# Mutating a minibinder against a Mut7-C RNAse domain-containing protein

The target is a Mut7-C RNAse domain-containing protein from Halobacteria.

Target sequence, possibly a single domain: MPRQFFLDAMVGKLATYLRMCGYDTRYAGEEDLEADAAIGERVQASGRTLVTRDRDLAASTDGAILLTDREIKGQLAELRDQGVDINLPSEPERCSVCNGRVDAIESGQRPEHAPDGVRIWQCRDCEQYFWKGSHWERMAETVATRSI

Starting minibinder: MKVKLSDIKKYQESLDDNYELLKEFLKDLVEKNKDKEEISLEEFLKFHAEWGATMKEDPKDIFEYIFEIANQ

The predicted pose of the binder on its target:
Amino acid sequence: MPRQFFLDAMVGKLATYLRMCGYDTRYAGEEDLEADAAIGERVQASGRTLVTRDRDLAASTDGAILLTDREIKGQLAELRDQGVDINLPSEPERCSVCNGRVDAIESGQRPEHAPDGVRIWQCRDCEQYFWKGSHWERMAETVATRSI
Amino acid sequence: MKVKLSDIKKYQESLDDNYELLKEFLKDLVEKNKDKEEISLEEFLKFHAEWGATMKEDPKDIFEYIFEIANQ
Repeated sequence: MPRQFFLDAMVGKLATYLRMCGYDTRYAGEEDLEADAAIGERVQASGRTLVTRDRDLAASTDGAILLTDREIKGQLAELRDQGVDINLPSEPERCSVCNGRVDAIESGQRPEHAPDGVRIWQCRDCEQYFWKGSHWERMAETVATRSI
Repeated sequence: MKVKLSDIKKYQESLDDNYELLKEFLKDLVEKNKDKEEISLEEFLKFHAEWGATMKEDPKDIFEYIFEIANQ
């Protein structure tokens, strides 16, 4: 069963990556949450796993994951050490922009500049379009980076 | 019509966080083409088609805007 995450405002880039990996990921910056108490309340109310670089917030929040690295590759490695499965799915599942679910679309609704002959996905919530291209490949390379 | 890679990089660095997809697109474009001096409109549009997401603005309009501000 995939975890559901809540990220504090300091790790917004990580939210993009977790969504690309298929996780339902909420992000404090998108919810205009600033105070630690408000974040902790929202996490508890939602039953999500908090991910934060704030030591005090992590200590006061049951089941939180504390990250110490400022760089995305290190953050992904720390999540793996905590047992989080960090892999891109074979097909997009969630919108990296808004956390909505994405659906494959029929050919008649393709955005103007998408290449011919590729599958296109569209977010149910924000209507953003995605297809597998160099952005997906770069995310896959970043996710595949392993350190021992 | 061509735009200097340095002008694309300058524009990318000027964007705020409200343009995260555009910032990432331009960052990826600059890195992929770091050995070039200039990018044509055709090359810009091809890179966008290969990249894999739409943005708010039409990529042609983005390219033309960068050209405009670079030549003011």

All structures and effects on binding described here are computed predictions, not laboratory measurements.

## Trial 1: Trp51→Met and Thr54→Gly

The binder's Trp51, at the end of helix 3, rests on target His135 and makes backbone hydrogen bonds with it and Ser134. Thr54, in the following loop, lies against target Pro111, Tyr129 and Trp131 and hydrogen-bonds with Gln128 and Tyr129.

Replacing them with methionine and glycine likely disfavors complex formation, so the starting design remains the current lead. No reliable binding pose emerges. Losing either the aromatic ring or the threonine's packing and hydroxyl group could be responsible.

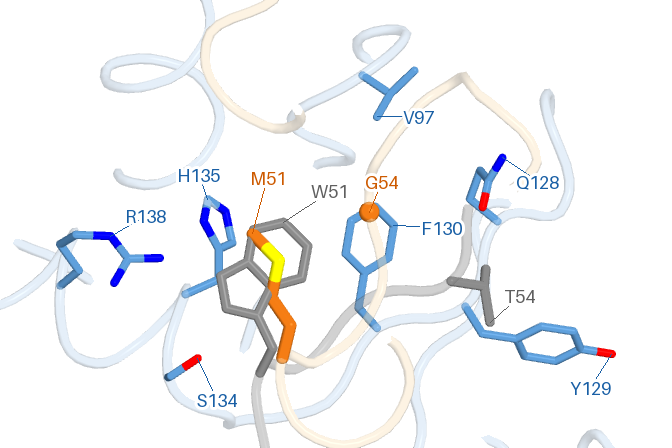
Trp51→Met and Thr54→Gly, with old side chains in gray, new ones in orange, and target residues, including Gln128, Tyr129 and His135, in blue. The close-ups each come from a single predicted structure, whose polar contacts are dashed; a bond that most other predictions lack is treated as absent in the text.

## Trial 2: Glu50→Leu and Trp51→Tyr

The binder's Glu50, whose backbone bonds with that of target Ser134, becomes leucine, while Trp51, which leans on target His135, becomes tyrosine.

The model says this pair weakens the interface, and neither mutation is kept. The binder cannot be placed with confidence. Both replacements tried for Trp51 are smaller, which hints that its broad ring matters, although neither is tested alone.

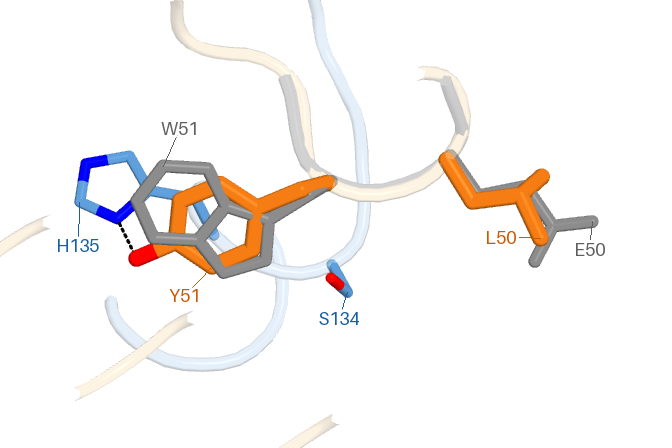
Glu50→Leu and Trp51→Tyr beside target Ser134 and His135.

## Trial 3: Ala49→Gly and Ala53→Lys

Glycine replaces the binder's Ala49, whose backbone hydrogen-bonds to target Trp131. Lysine replaces Ala53, which sits against target Phe130.

Applied to this binder, the pair is predicted to be detrimental to binding, and it is dropped. There is no dependable pose to inspect. Glycine may destabilize helix 3, or a long, charged lysine may fit poorly where a methyl group meets an aromatic ring.

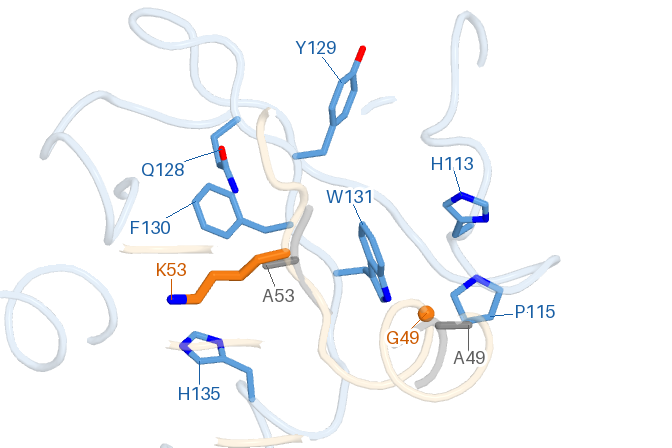
Ala49→Gly and Ala53→Lys near target Pro115, Phe130 and Trp131.

## Trial 4: Ile69→Leu

Ile69, in the binder's helix 4, has no lasting contact with the target and is exchanged for its isomer leucine.

Under this mutation, predicted affinity holds about steady, and the current lead stays in place. Leu69 does not engage the target either, as might be expected of a conservative swap outside the interface.

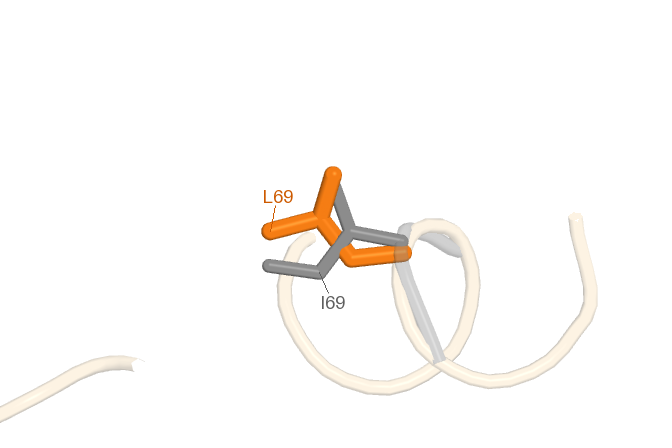
Ile69→Leu, with the old binder overlaid on the new pose and no target residue near enough to draw.

## Trial 5: Glu20→Asp and Ile69→Leu

Ile69→Leu returns, now with a shortening of Glu20, a residue of the binder's helix 2 that only grazes target Thr16.

The variant shows improved predicted binding and becomes the current lead, carrying both mutations forward. Neither Asp20 nor Leu69 makes a persistent target contact, so the contacts do not explain the gain. Since Leu69 alone is neutral, Asp20 probably contributes, by itself or in combination with it.

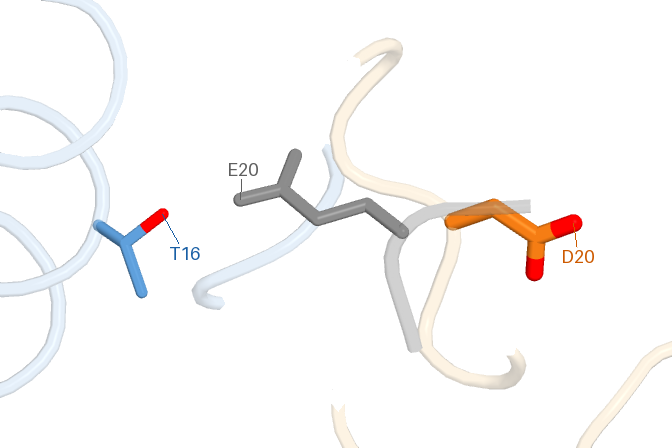
Glu20→Asp near target Thr16.

## Trial 6: Ala53→Phe and Thr54→Gly

The binder's Ala53, next to target Phe130, gains a phenyl ring. Thr54 gives up the side chain that lies against target Pro111, Tyr129 and Trp131.

With these mutations, the binder's modelled hold on the target loosens greatly, and they are discarded. Phe53 reaches target Met20, His135, Trp136 and Met139 in place of Phe130, and the backbone of binder Met55 bonds to target Gln128. Gly54, however, merely skims the surface. The new contacts apparently cannot replace the original fit along the target's strand.

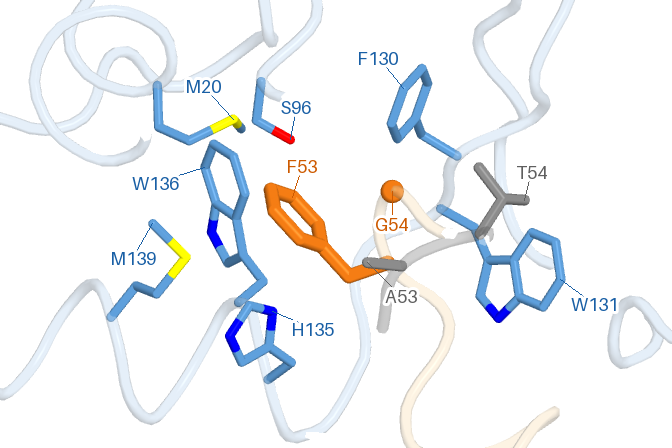
Ala53→Phe and Thr54→Gly near target Met20, Phe130 and Trp136, with the old binder overlaid on the new pose.

## Trial 7: Met55→Phe

The binder's loop residue Met55, in marginal contact with target Gln128, becomes phenylalanine.

This mutation likely favors complex formation by a wide margin, and it joins Asp20 and Leu69 in the current lead. Phe55 has no stable contact with the target, so direct recognition does not account for the result. One possibility is that the stiffer aromatic side chain settles against the binder itself and steadies the loop that presents Thr54.

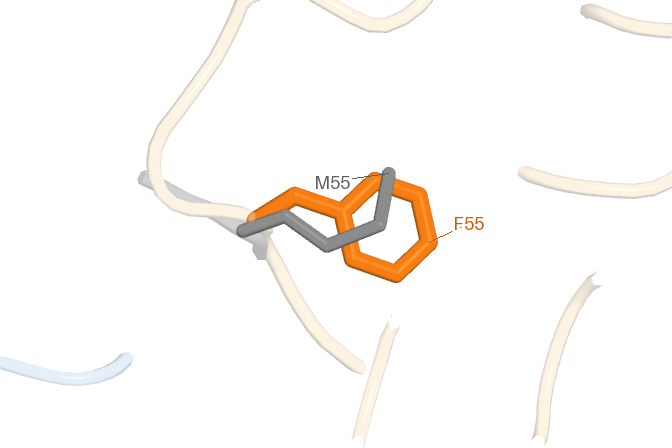
Met55→Phe, with no target residue close enough to appear.

## Trial 8: Asp28→Trp and Thr54→Gln

Tryptophan replaces the binder's Asp28, which lies against target Arg138 and forms a salt bridge with it. Glutamine replaces Thr54 along the target's strand.

According to the model, the pair severely weakens the interface, and it is not retained. The pose shifts, bringing binder Asp20 and Glu24 to target Lys13. Trp28 touches target Ser134 and Arg138, but Arg138 loses its salt bridges to binder positions 24 and 28. Gln54 still meets target Tyr129 and Trp131, though not Pro111 or Gln128. Both disrupted charge pairing and a poorer loop fit may contribute.

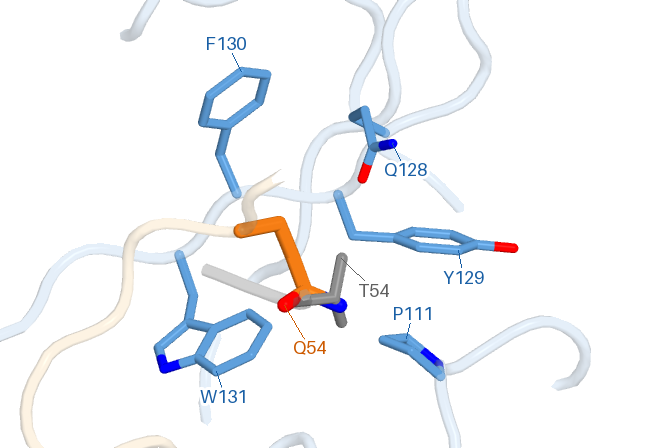
Thr54→Gln beside target Pro111, Gln128, Tyr129 and Trp131.

## Trial 9: Leu21→Met

Leu21, in the binder's helix 2, nestles against target Val97 and Gln128 in the current lead. Methionine is also hydrophobic, but unbranched and more flexible.

In this binder, the mutation is predicted to be highly detrimental to binding, so leucine stays. Met21 reaches target Val97 but not Gln128, and binder Thr54 loses a hydrogen bond to that same glutamine. Leucine's branched shape may therefore help position target Gln128 for a neighboring polar interaction.

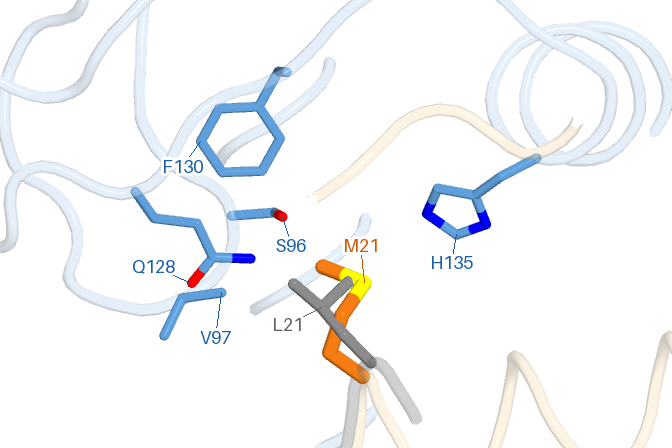
Leu21→Met near target Val97, Gln128 and Phe130.

## Trial 10: Ala49→Val and Ala53→Leu

Both binder alanines become larger hydrophobic residues. In the current lead, Ala49 touches target Pro115 and bonds to Trp131, while Ala53 meets target Phe130.

Under these mutations, computed affinity falls sharply, and both are set aside. The prediction yields no trustworthy pose. Crowding is a plausible cause, since extra bulk could keep the binder's backbone too far from the target to form hydrogen bonds.

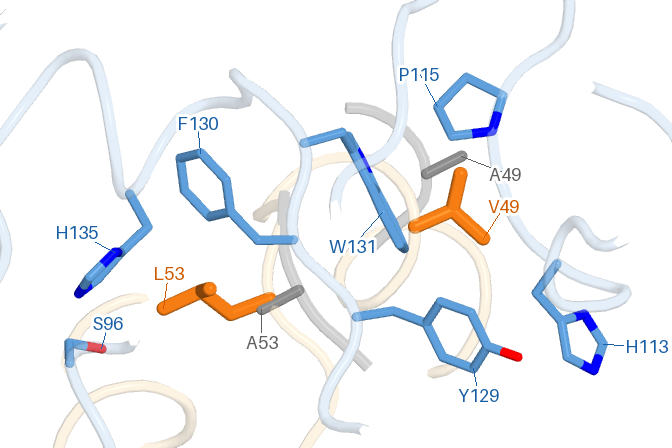
Ala49→Val and Ala53→Leu near target Pro115, Phe130 and Trp131.

## Trial 11: Ala49→Val and Pro59→Tyr

Valine again replaces Ala49 beside target Pro115. Tyrosine replaces Pro59, which sits in the binder's helix 4 against target His113.

This variant shows much reduced predicted binding and is not adopted. Val49 keeps the alanine's contacts and adds target His113, and binder Glu24 gains a salt bridge to target Lys13. Tyr59, however, finds no steady partner, and binder Asp58 loses its hydrogen bond to target His113. Disruption around that histidine may outweigh the gains, though valine could share the blame.

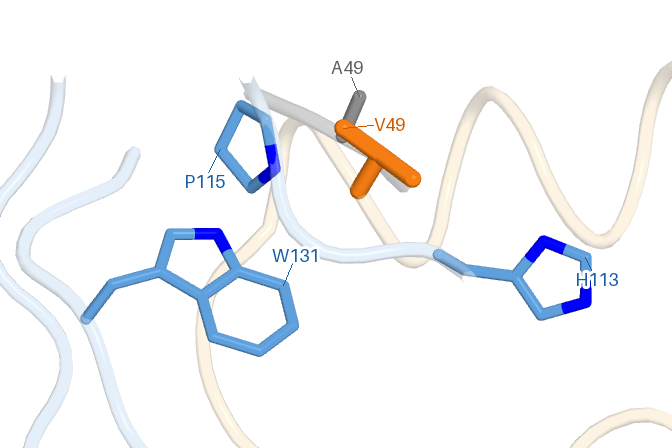
Ala49→Val beside target His113, Pro115 and Trp131.

## Trial 12: Glu50→Asp and Gly52→His

The binder's Glu50 and Gly52 pair, backbone to backbone, with target Ser134 and Trp131 respectively. The first shortens to aspartate and the second becomes histidine.

With this pair, the binder's predicted grip slackens markedly, and the current lead stands. Both pairings survive, and His52 presses on target His135 and Trp136. Yet binder Trp51 changes backbone partners, while target Arg138 loses its salt bridge with binder Glu24 and ends up near the binder's positively charged Lys32. Making room for histidine may distort the surrounding interface.

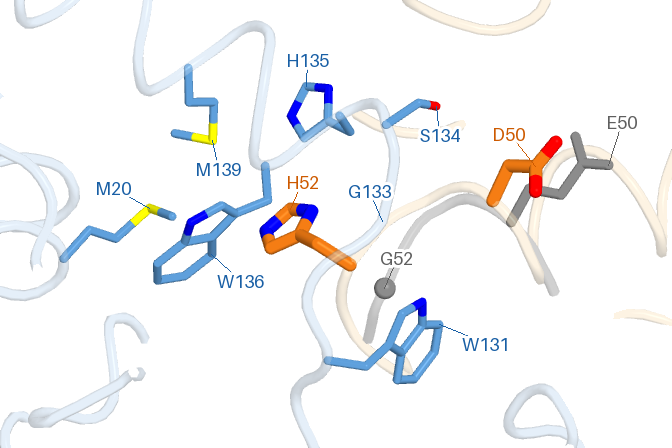
Glu50→Asp and Gly52→His near target Trp131, Ser134, His135 and Trp136.

## Trial 13: Gly52→Ser

Here the binder's Gly52, backbone partner of target Trp131, changes alone, to a small polar residue.

Serine likely disfavors complex formation strongly, so glycine is kept. Ser52 preserves the pairing, touches target His135 and adds hydrogen bonds to the backbone of target Trp131, Gly133, His135 and Trp136. These contacts do not explain the loss. The loop may need a conformation that glycine adopts more easily, or the space may be too tight for a side chain.

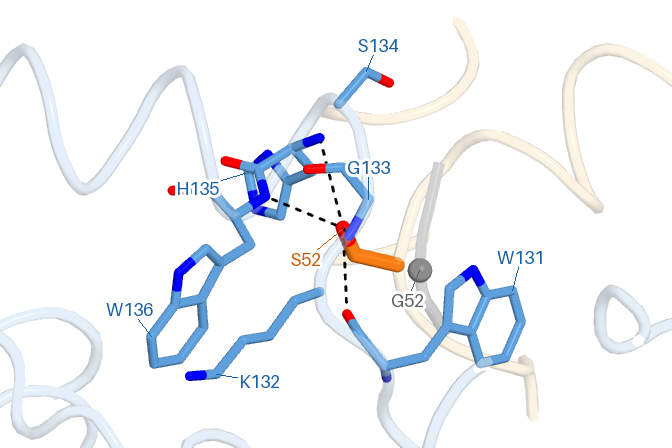
Gly52→Ser among target Trp131, Gly133, His135 and Trp136.

## Trial 14: Lys27→Glu and Glu50→Asp

The binder's Lys27, close to the similarly charged target Lys13, has its charge reversed. Glu50, bonded to target Ser134, again becomes aspartate.

The model says the interface is left essentially intact, and the current lead is not replaced. Glu27 forms no lasting salt bridge, while Asp50 keeps the backbone bond. The lysine repulsion thus seems minor, and the apparent tolerance of Asp50 points to His52 as the main liability in trial 12.

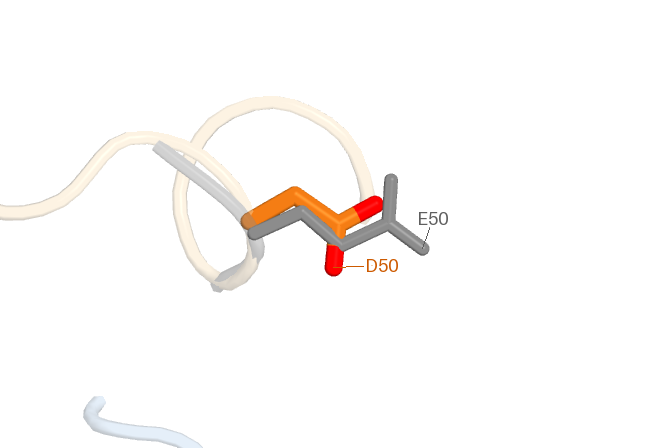
Glu50→Asp, with no target residue within drawing range.

## Trial 15: Lys27→His and Gly52→Ala

Histidine replaces the binder's Lys27 near target Lys13, and Gly52, paired with target Trp131, gains a methyl group.

Together, the mutations are predicted to be very harmful to binding, and neither is carried forward. His27 has no regular target contact. Ala52 keeps its backbone bond and meets target His135, but binder Thr54 loses a hydrogen bond to the backbone of target Tyr129. Taken with the serine result, this suggests that even a minimal side chain at position 52 disturbs the loop.

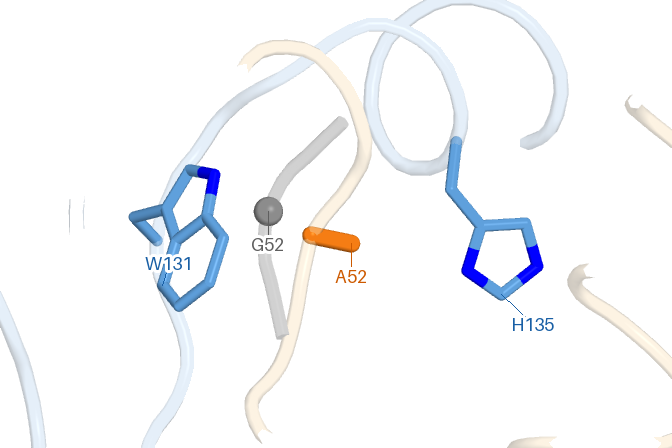
Gly52→Ala beside target Trp131 and His135.

## Trial 16: Asp28→Leu and Ala53→Ile

The binder's Asp28, salt-bridged to target Arg138, becomes leucine, and Ala53, against target Phe130, becomes isoleucine.

Under this pair, expected affinity drops steeply, and the variant is discarded. Leu28 still touches target Arg138 but cannot pair with its charge, and Ile53 extends to target His135. Binder Glu24 also loses its salt bridge, and Leu21 parts from target Val97 and Gln128. Lost charge, added bulk or both may pry helix 2 away.

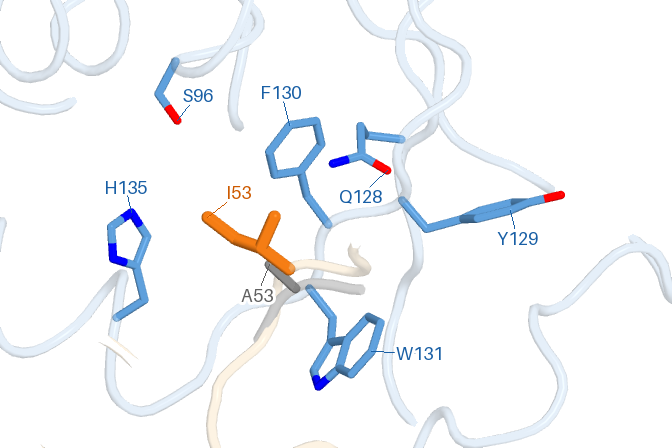
Ala53→Ile near target Gln128, Phe130 and His135.

## Trial 17: Asp20→Ser

The binder's Asp20, which has no consistent target contact, becomes an uncharged serine.

The variant shows practically unchanged predicted binding, and aspartate remains. Ser20 likewise makes no steady contact. Negative charge appears unnecessary here, so any benefit of replacing the original glutamate may have more to do with side-chain length.

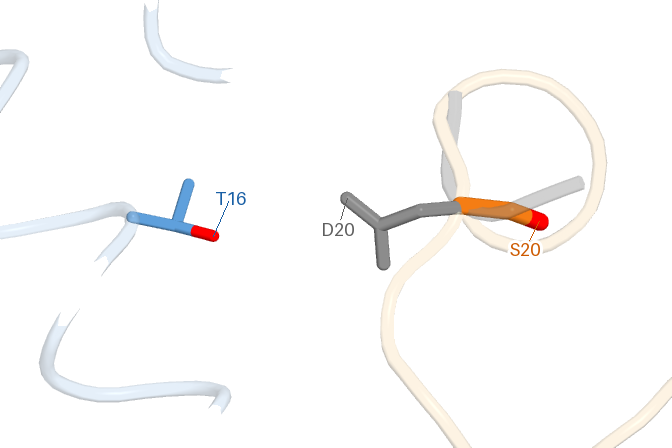
Asp20→Ser near target Thr16.

## Trial 18: Ala53→Pro

Proline takes the place of the binder's Ala53, the loop residue resting on target Phe130.

With this mutation, the modelled hold on the target loosens drastically, and alanine is retained. No convincing pose is found. Proline restricts the backbone and lacks an amide hydrogen, so it probably prevents the shape that lets binder Gly52 and Thr54 pair with the target.

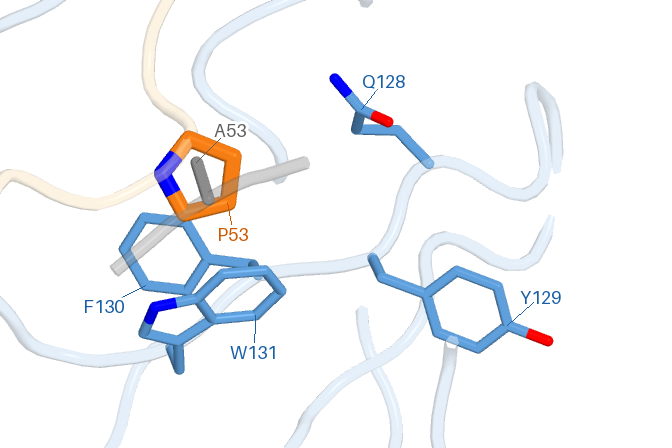
Ala53→Pro alongside target Gln128, Tyr129, Phe130 and Trp131.

## Trial 19: Pro59→Thr

The binder's Pro59, which lies against target His113, becomes threonine.

The mutation likely leaves complex formation about the same, and it is not taken up. Thr59 maintains the histidine contact, although binder His48 no longer rests on target Trp131. Considering that tyrosine loses the contact in trial 11, compact size may matter more here than the proline ring itself.

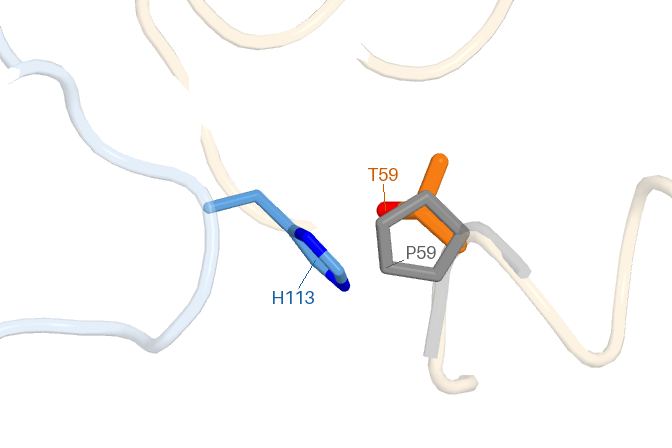
Pro59→Thr beside target His113.

## The final design: Glu20→Asp, Met55→Phe and Ile69→Leu

The best design comes from trial 7 and is predicted to bind far better than the starting one. Its interface is modelled with confidence, yet none of its three mutated residues touches the target steadily.

Final sequence: MKVKLSDIKKYQESLDDNYDLLKEFLKDLVEKNKDKEEISLEEFLKFHAEWGATFKEDPKDIFEYIFELANQ

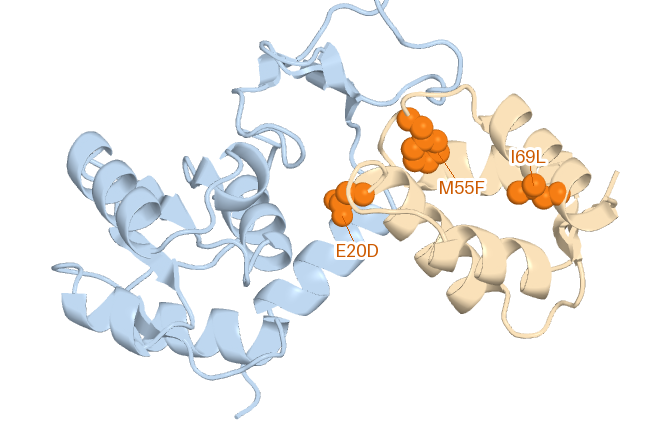
The final complex, with the target in pale blue, the binder in pale orange, and the binder's Asp20, Phe55 and Leu69 side chains as orange spheres.

## What this target wants from a binder

The predictions favor a binder whose residues 49 to 54 hydrogen-bond closely, largely through their backbone, along the target from Gln128 to His135. That fit seems to call for glycine at 52, alanine at 53 against target Phe130, and threonine at 54 for both packing and hydrogen bonding. Ala49 and Trp51 are also best kept, although they, like Thr54, are changed only in pairs.

On the flanks, the favored designs place a branched Leu21 on target Val97 and Gln128, acidic residues at 24 and 28 opposite target Arg138, and Asp58 with a compact residue at 59 beside target His113.

The predictions argue against any side chain at 52, bulk or proline at 53, and loss of the charge pairing with target Arg138, even when new contacts appear in exchange. The predicted gains lie outside the direct contacts, in phenylalanine at 55 and probably a short side chain at 20.